The target is a glutaredoxin family protein from an Acidobacteriota bacterium.

Target sequence: MVMTITIYSRPGCHLCDEMKAVVTRTLERAGGDVRVEEVDISTDRDLEARYGLEIPVLLVSGRKVAKYRISEQELLRVIDQPQ

Starting nanobody, numbered sequentially along the chain: QVQLVESGGGLVQAGDSLRVSCAGSGFIFEEAILGWFRQAPGKEREFVASIEDEGDINYADSVRGRFTISRDNAESMMYLQMNSLKPEDTAVYYCAALTFRPVSPNRPVYDYYWGQGTQVTVSS

Predicted starting complex, target first:
């Protein structure tokens, strides 16, 4: 089973672009097989209602681990200890 | 099932050349972005080189001019020719693939896959 990372984002969102870059760099350091799903919440009313004031939101295997920002070190710790 | 298998690592002396290879299976090889990473003892894994599906190539500054990445899509092979090797090139070298899955436009999905690595040791 492959770990899945989900990023809830919106087009034109600078913090979202930064979060995606942190995810990319962290995955290259960690070296495990991983699936990444990027979700544009502007196309889904329920997601927009739930996450619209918190984006970007980062989930690891369905568990919310961050909003707005995360450091590479913190994400690496989360990836090494999945639930 | 996706597999990446490295081979060709070994012990060489400074100044020598070595070619490492990566065999890929279980995905559409010609559509993947491929790369080499390495990890020395006690250090973080670092980028070495990448080759995109359309041929764009990138190198880390520390290897530019000494290492050459290439791919053979017909044989599902990627190569790293390492020339003028230095002791600081000593590391486990990992093959990596980034594959893109068909999805809706608002939900792109991509997968990172890694090989198990091949040891390259460069003695002074």
């Amino acid at each position: 089973m492959v770990m899945t990372i989900t990023i809830y984002s919106r087009p034109g969102c600078h913090l979202c672009d930064e979060m995606k870059a942190v995810v990319t760099r962290t995955l290259e350091r960690a070296g495990g097989d991983v699936r990444v799903e990027e979700v544009d919440i502007s196309t889904d009313r329920d997601l927009e209602a739930r996450y619209g004031l918190e984006i970007p939101v980062l989930l690891v295997s369905g568990r919310k681990v961050a909003k707005y920002r995360i450091s590479e070190q913190e994400l690496l710790r989360v990836i090494d200890q999945p639930q | 099932q996706v597999q990446l298998v490295e081979s060709g690592g070994g012990l060489v002396q400074a100044g020598d050349s070595l070619r490492v290879s990566c065999a890929g299976s279980g995905f559409i090889f010609e559509e993947a972005i491929l790369g080499w990473f390495r990890q020395a003892p006690g250090k973080e894994r670092e980028f070495v080189a990448s080759i995109e599906d359309e041929g764009d190539i990138n190198y880390a500054d520390s290897v530019r001019g000494r290492f050459t990445i290439s791919r053979d899509n017909a044989e599902s092979m990627m190569y790293l020719q390492m020339n003028s090797l230095k002791p600081e090139d000593t590391a486990v070298y990992y093959c990596a693939a980034l594959t893109f899955r068909p999805v809706s436009p608002n939900r792109p999905v991509y997968d990172y896959y890694w090989g198990q690595g091949t040891q390259v040791t460069v003695s002074s």

Every structure and binding outcome described here was computed, not measured.

The first step made three changes in the binder's CDR3 loop: Arg107→Glu, Tyr110→Lys and Tyr113→Trp. On the target, Arg107 had formed a salt bridge with Glu37 and touched Val39, Tyr110 had hydrogen-bonded to Val36 and Glu38, and Tyr113 had rested against Asp33. The variant was expected to be a much weaker binder and could not be placed reliably. A glutamate facing the target's Glu37 may have been repelled, but no single change could be blamed.

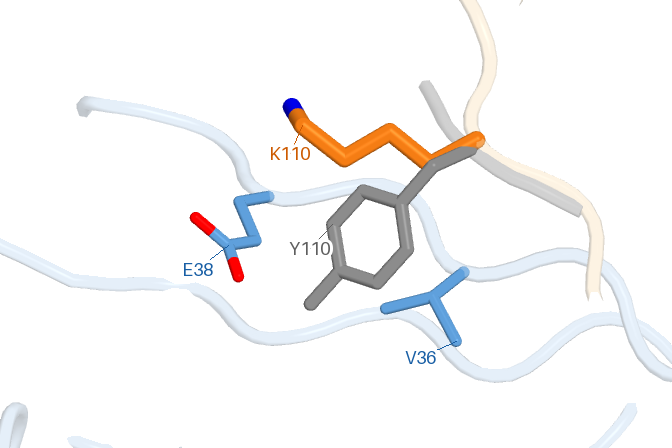
Tyr110→Lys near target Val36 and Glu38, overlaid on the earlier pose, with the old side chain gray, the new one orange and target residues blue, as in every close-up. The close-ups each come from a single predicted structure, whose polar contacts are dashed; the text goes by what most predictions agree on, which may be fewer bonds.

The second step tried Arg107→Tyr alone, replacing the partner of the target's Glu37. This was predicted to weaken binding. Tyrosine still touched target Val39, but the salt bridge disappeared, as did a hydrogen bond from binder Asn106 to target Thr43. The neutral ring apparently offered nothing in compensation.

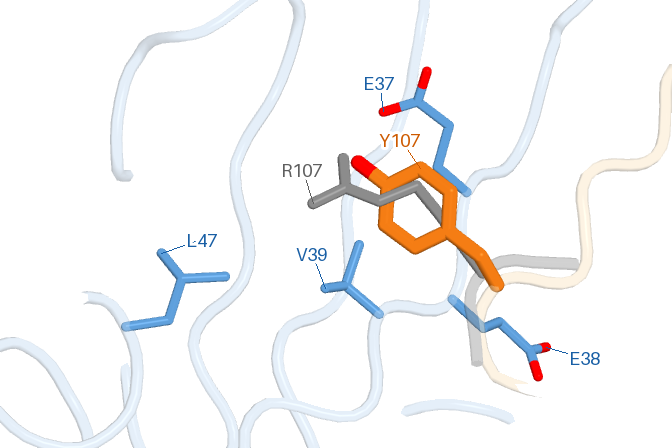
Arg107→Tyr with target Glu37, Glu38, Val39 and Leu47.

Next, Arg107→Ser at the same salt bridge was paired with Pro102→Arg, where the proline had no steady target contact. The pair was superior by the score and gave the new working design. Ser107 hydrogen-bonded to the backbone of target Asp40, while Arg102 grazed target Glu38. Either the new bond or a positive charge near this acidic strand could have helped.

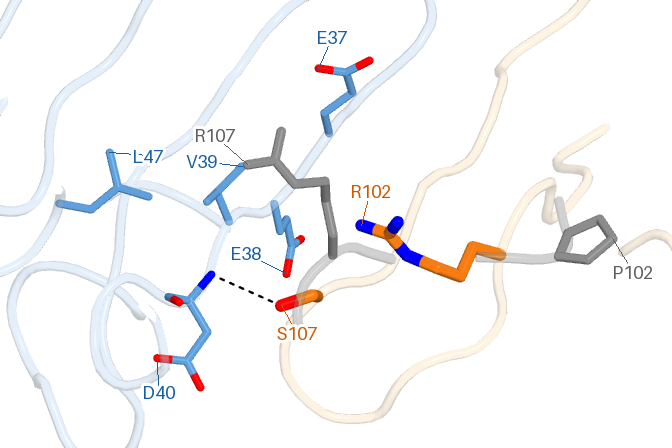
Arg107→Ser and Pro102→Arg beside target Glu37 through Asp40.

The following step combined Ser107→Thr, Val109→Pro and Asp111→His. On the target, Ser107 had bonded to Asp40, Val109 had lain against Arg35 and Glu37, and Asp111 had touched Met1 and formed a salt bridge with Arg35. These changes were predicted to destabilize the complex severely, and no dependable pose emerged. Plausibly, proline distorted the binder's strand, or histidine could not replace the negative charge.

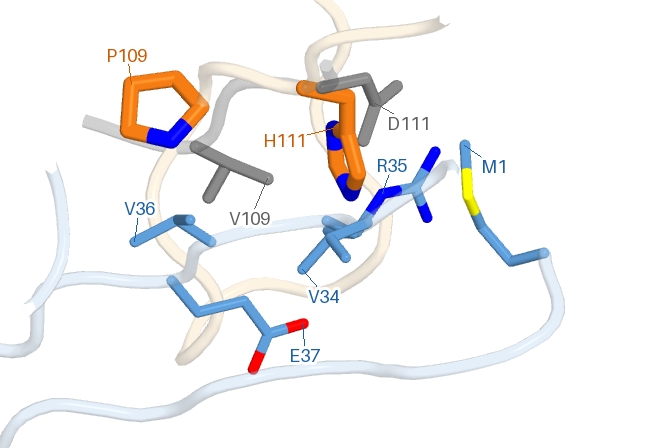
Asp111→His and Val109→Pro near target Arg35 and Glu37, overlaid on the earlier pose.

Tyr110→Thr was then tried alone. The tyrosine had paired its backbone with target Val36, leaned on Val36 and Glu38, and hydrogen-bonded to Glu38. A far weaker binder was expected, and its position was uncertain. Threonine was probably too short to supply those side-chain contacts, and nothing in this design replaced them.

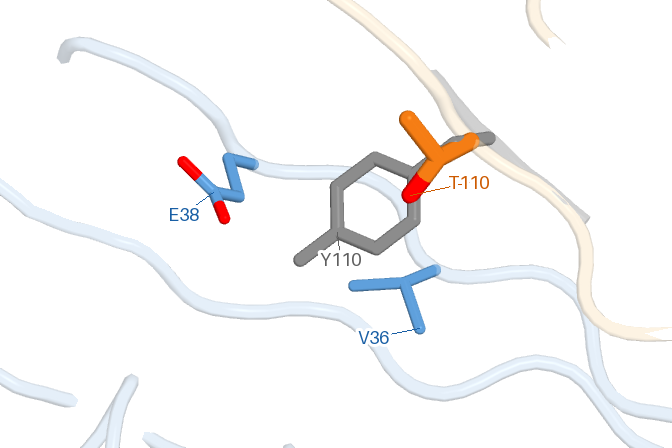
Tyr110→Thr near target Val36 and Glu38, overlaid on the earlier pose.

Ser107→Arg and Pro108→Arg replaced the residues bonded to the backbones of target Asp40 and Glu38, respectively. The result was far inferior by the score. The arginines formed salt bridges with target Glu37 and Glu38, but Arg108 also approached the positive target Lys20. The pose shifted, breaking the salt bridge between the binder's framework Glu44 and target Arg29. The local gains seemed to cost the wider fit.

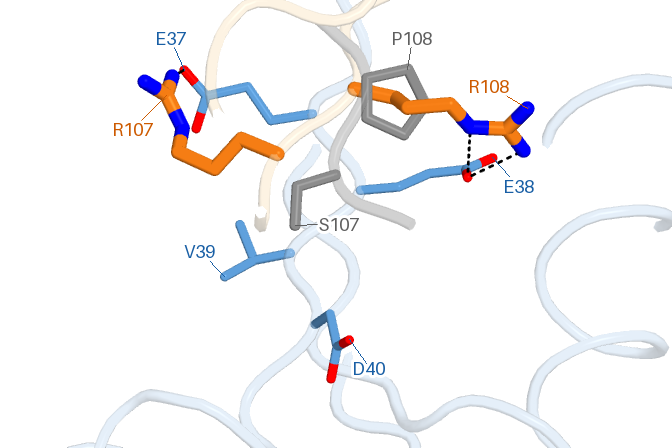
Pro108→Arg and Ser107→Arg with target Glu37 through Asp40.

Pro108→Val came next, at a residue that had nestled against target Glu38 and paired with its backbone. This change was predicted to stabilize the complex and entered the working design. Valine kept the backbone bond, and binder Asn106 gained backbone bonds with target Asp40 while Ser107 lost its own. Valine suits extended strands and may have let the loop align better with the target's strand.

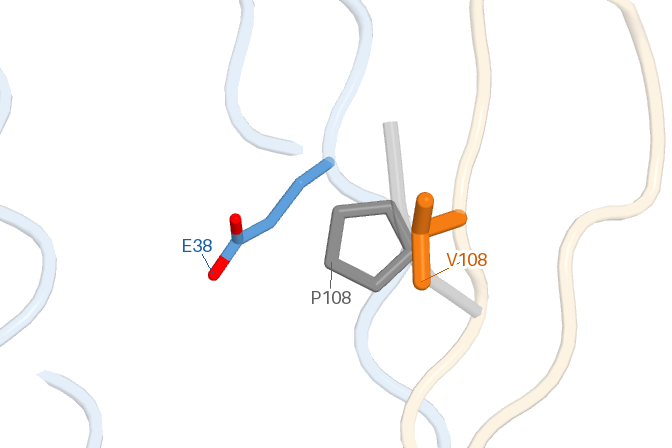
Pro108→Val beside target Glu38.

Tyr112→Phe removed one hydroxyl group. On the target, this tyrosine had hydrogen-bonded to Thr24, lain against Leu27 and Val36, and paired with the backbone of Val34. The change was predicted to weaken binding sharply. Phenylalanine touched only target Leu27 and Gly31, and the pose shifted. The hydroxyl may have anchored the ring between helix and strand in this design.

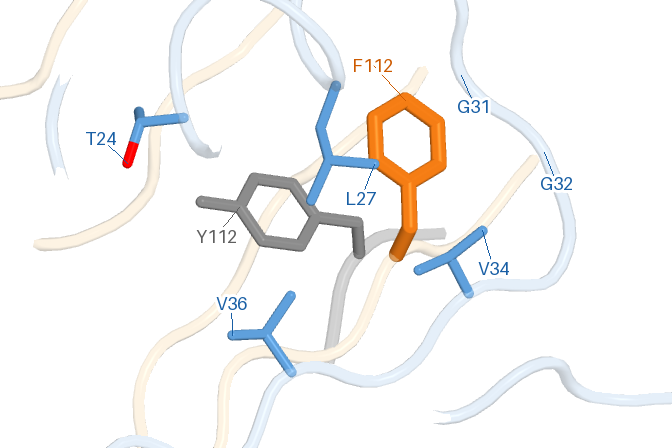
Tyr112→Phe among target Thr24, Leu27, Gly31, Val34 and Val36.

Another step joined Phe100→Arg with Ser107→Arg. Phe100 had no steady target contact, and Ser107 by now only brushed target Glu37, Glu38 and Val39. The variant was expected to be a weaker binder. Arg107 formed a salt bridge with target Glu37, but Arg100 found no partner. The binder also moved and lost its framework salt bridge to target Arg29, which perhaps outweighed the gain.

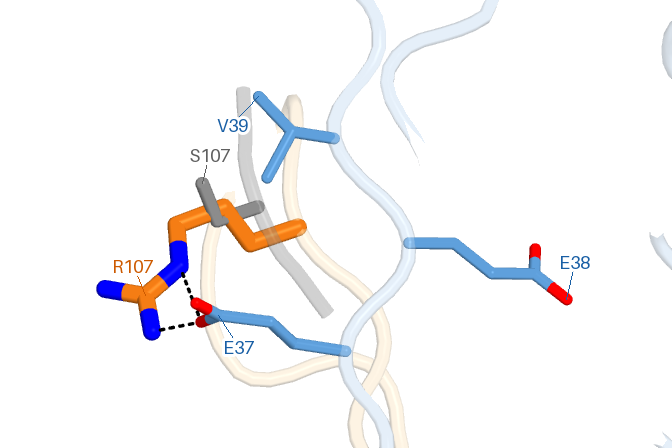
Ser107→Arg with target Glu37, Glu38 and Val39.

Tyr112→Ile revisited the ring lying between target Thr24, Leu27 and Val36. By the score, it was greatly inferior. Isoleucine made only glancing contact with the target, the backbone bond to target Val34 vanished, and the pose shifted. A shorter, branched side chain apparently could not fill this site.

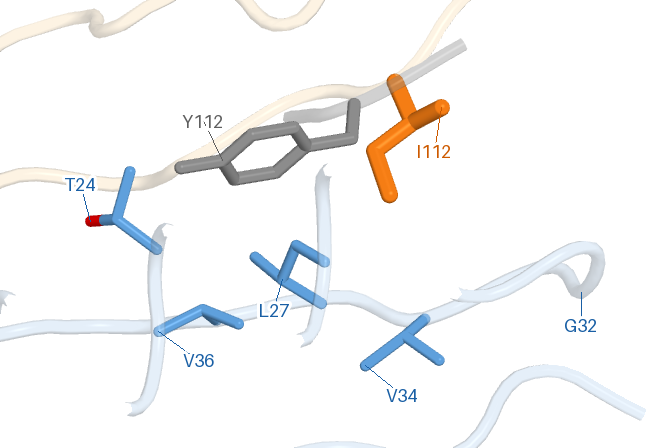
Tyr112→Ile among target Thr24, Leu27, Gly32, Val34 and Val36.

Asn106→Pro was combined with Ser107→Gln. The asparagine had held target Asp40 through backbone bonds, while the serine only skimmed the target. Together they were predicted to destabilize the complex greatly. Gln107 touched target Val39, but Pro106 made no hydrogen bonds. Proline lacks a backbone NH and may have loosened this end of the pairing, although its effect was not isolated.

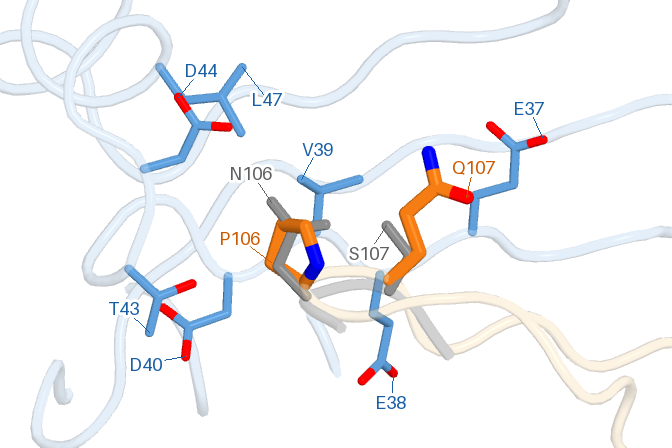
Asn106→Pro and Ser107→Gln near target Val39, Asp40 and Thr43.

Arg101→Ile removed a positive charge that sat close to the target's positive Arg35. The prediction was for much weaker binding. Isoleucine made no steady target contact. Relieving repulsion would ordinarily help, so the contacts did not explain this result.

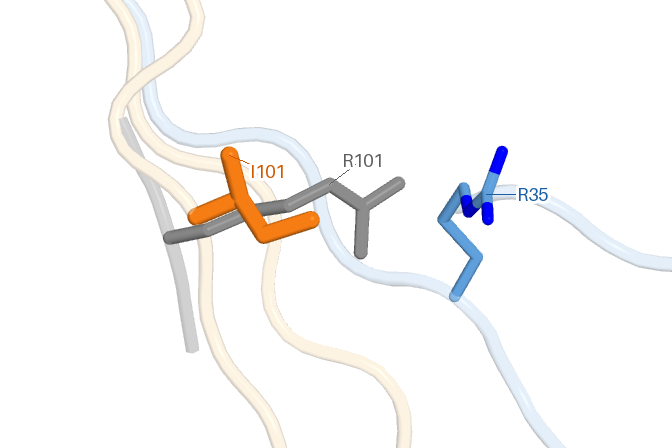
Arg101→Ile near target Arg35.

Ser107→Arg was then tested alone, replacing the light contact with target Glu37 through Val39. The variant was far inferior by the score. Arginine bridged to target Glu37, but the framework salt bridge to target Arg29 was lost, as was binder Tyr110's contact with target Glu38. In this setting, the long side chain apparently disturbed other contacts.

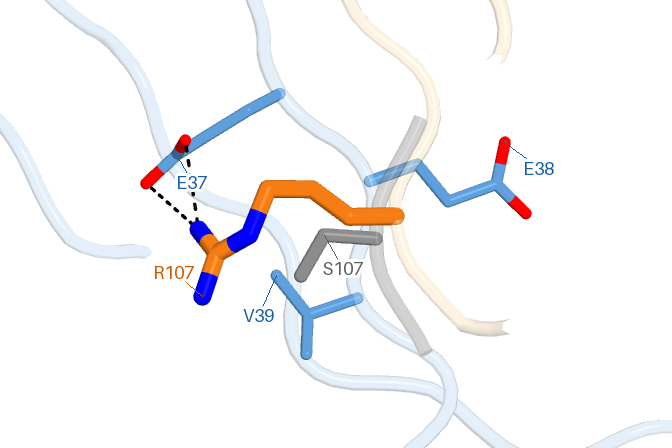
Ser107→Arg beside target Glu37, Glu38 and Val39.

The next step brought together Phe100→Arg, Ser107→Arg and Tyr110→Thr. Phe100 had no steady partner, Ser107 had only light contacts, and Tyr110 had paired with target Val36 and covered target Glu38. The combination was predicted to strengthen binding and became the working design. Arg100 and Arg107 formed salt bridges with target Glu38 and Glu37, respectively, while Thr110 kept the backbone bond. The same two arginines had fared poorly with Tyr110 present, so threonine made the difference, probably by clearing Arg100's path to the glutamate.

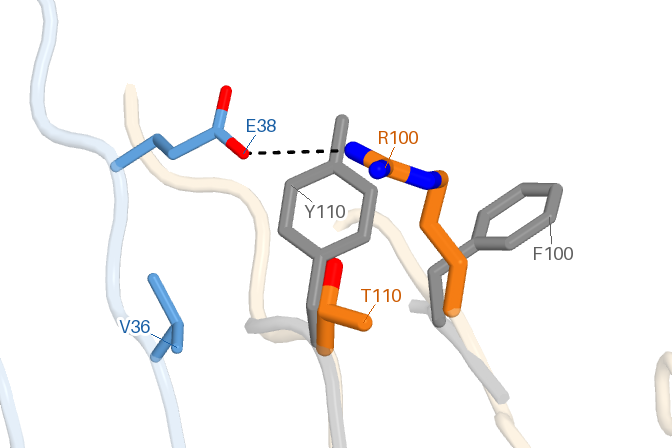
Tyr110→Thr and Phe100→Arg with target Val36 and Glu38.

Tyr112→Phe was tried again on this new background. The tyrosine still touched target Leu27 and Val36 and paired with Val34, but no longer bonded to Thr24. Predicted binding was about the same, and the working design kept tyrosine. Phenylalanine touched only target Gly31, and the framework contacts rearranged. The hydroxyl may have mattered less without its partner, though the contacts did not explain why the other losses were tolerated.

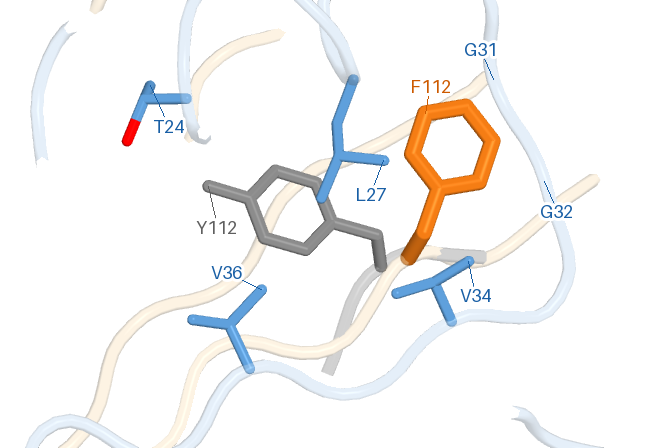
Tyr112→Phe near target Thr24, Leu27, Gly31, Val34 and Val36.

Val109→Arg, Thr110→Phe and Asp111→Gln were made together. On the target, Val109 had touched Arg35, Thr110 had paired with Val36, and Asp111 had formed a salt bridge with Arg35. This variant was expected to be a weaker binder. Arg109 bridged to target Glu37 but sat near target Arg35, with which Gln111 formed a hydrogen bond in place of the salt bridge. Phe110 covered target Glu38, and binder Arg100 lost its bridge there, consistent with a ring blocking the way.

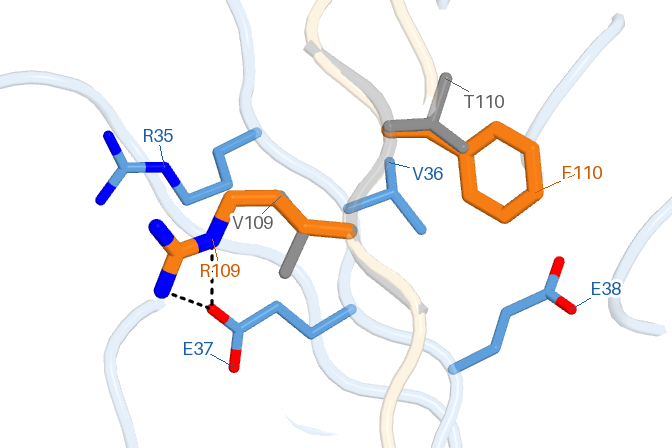
Val109→Arg and Thr110→Phe with target Arg35 through Glu38.

The best design overall came from the fourteenth step and was far superior to the start by the score, with a confidently predicted interface. It carried Phe100→Arg, Pro102→Arg, Pro108→Val and Tyr110→Thr, and position 107 had returned to its original arginine.

Final sequence: QVQLVESGGGLVQAGDSLRVSCAGSGFIFEEAILGWFRQAPGKEREFVASIEDEGDINYADSVRGRFTISRDNAESMMYLQMNSLKPEDTAVYYCAALTRRRVSPNRVVTDYYWGQGTQVTVSS

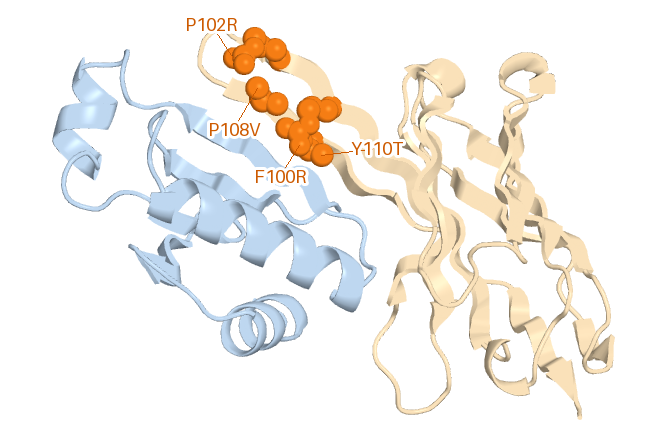
The final complex, with the target pale blue, the binder pale orange and side chains that differ from the start as orange spheres.

The predictions favored a binder whose CDR3 ran alongside the target's strand, with binder positions 106, 108, 110 and 112 pairing their backbones with target Asp40, Glu38, Val36 and Val34. Valine was preferred to proline at 108, and tyrosine was the safest choice at 112, against target Leu27 and Val36. In the best design, binder Arg100, Arg107 and Asp111 complemented target Glu38, Glu37 and Arg35, respectively. The two arginines were favored as a set with a small threonine at 110; without them, that position did better with tyrosine. The binder's framework Phe37, Glu44, Arg45 and Trp114 held the target's helix and loop from Glu28 to Asp33.

The predictions argued against replacing binder Arg101 with isoleucine, shrinking the ring at 112 to isoleucine, or adding salt bridges that displaced the framework. Proline at 106 or 109 and loss of the negative charge at 111 also looked unfavorable, although these were tested only alongside other changes.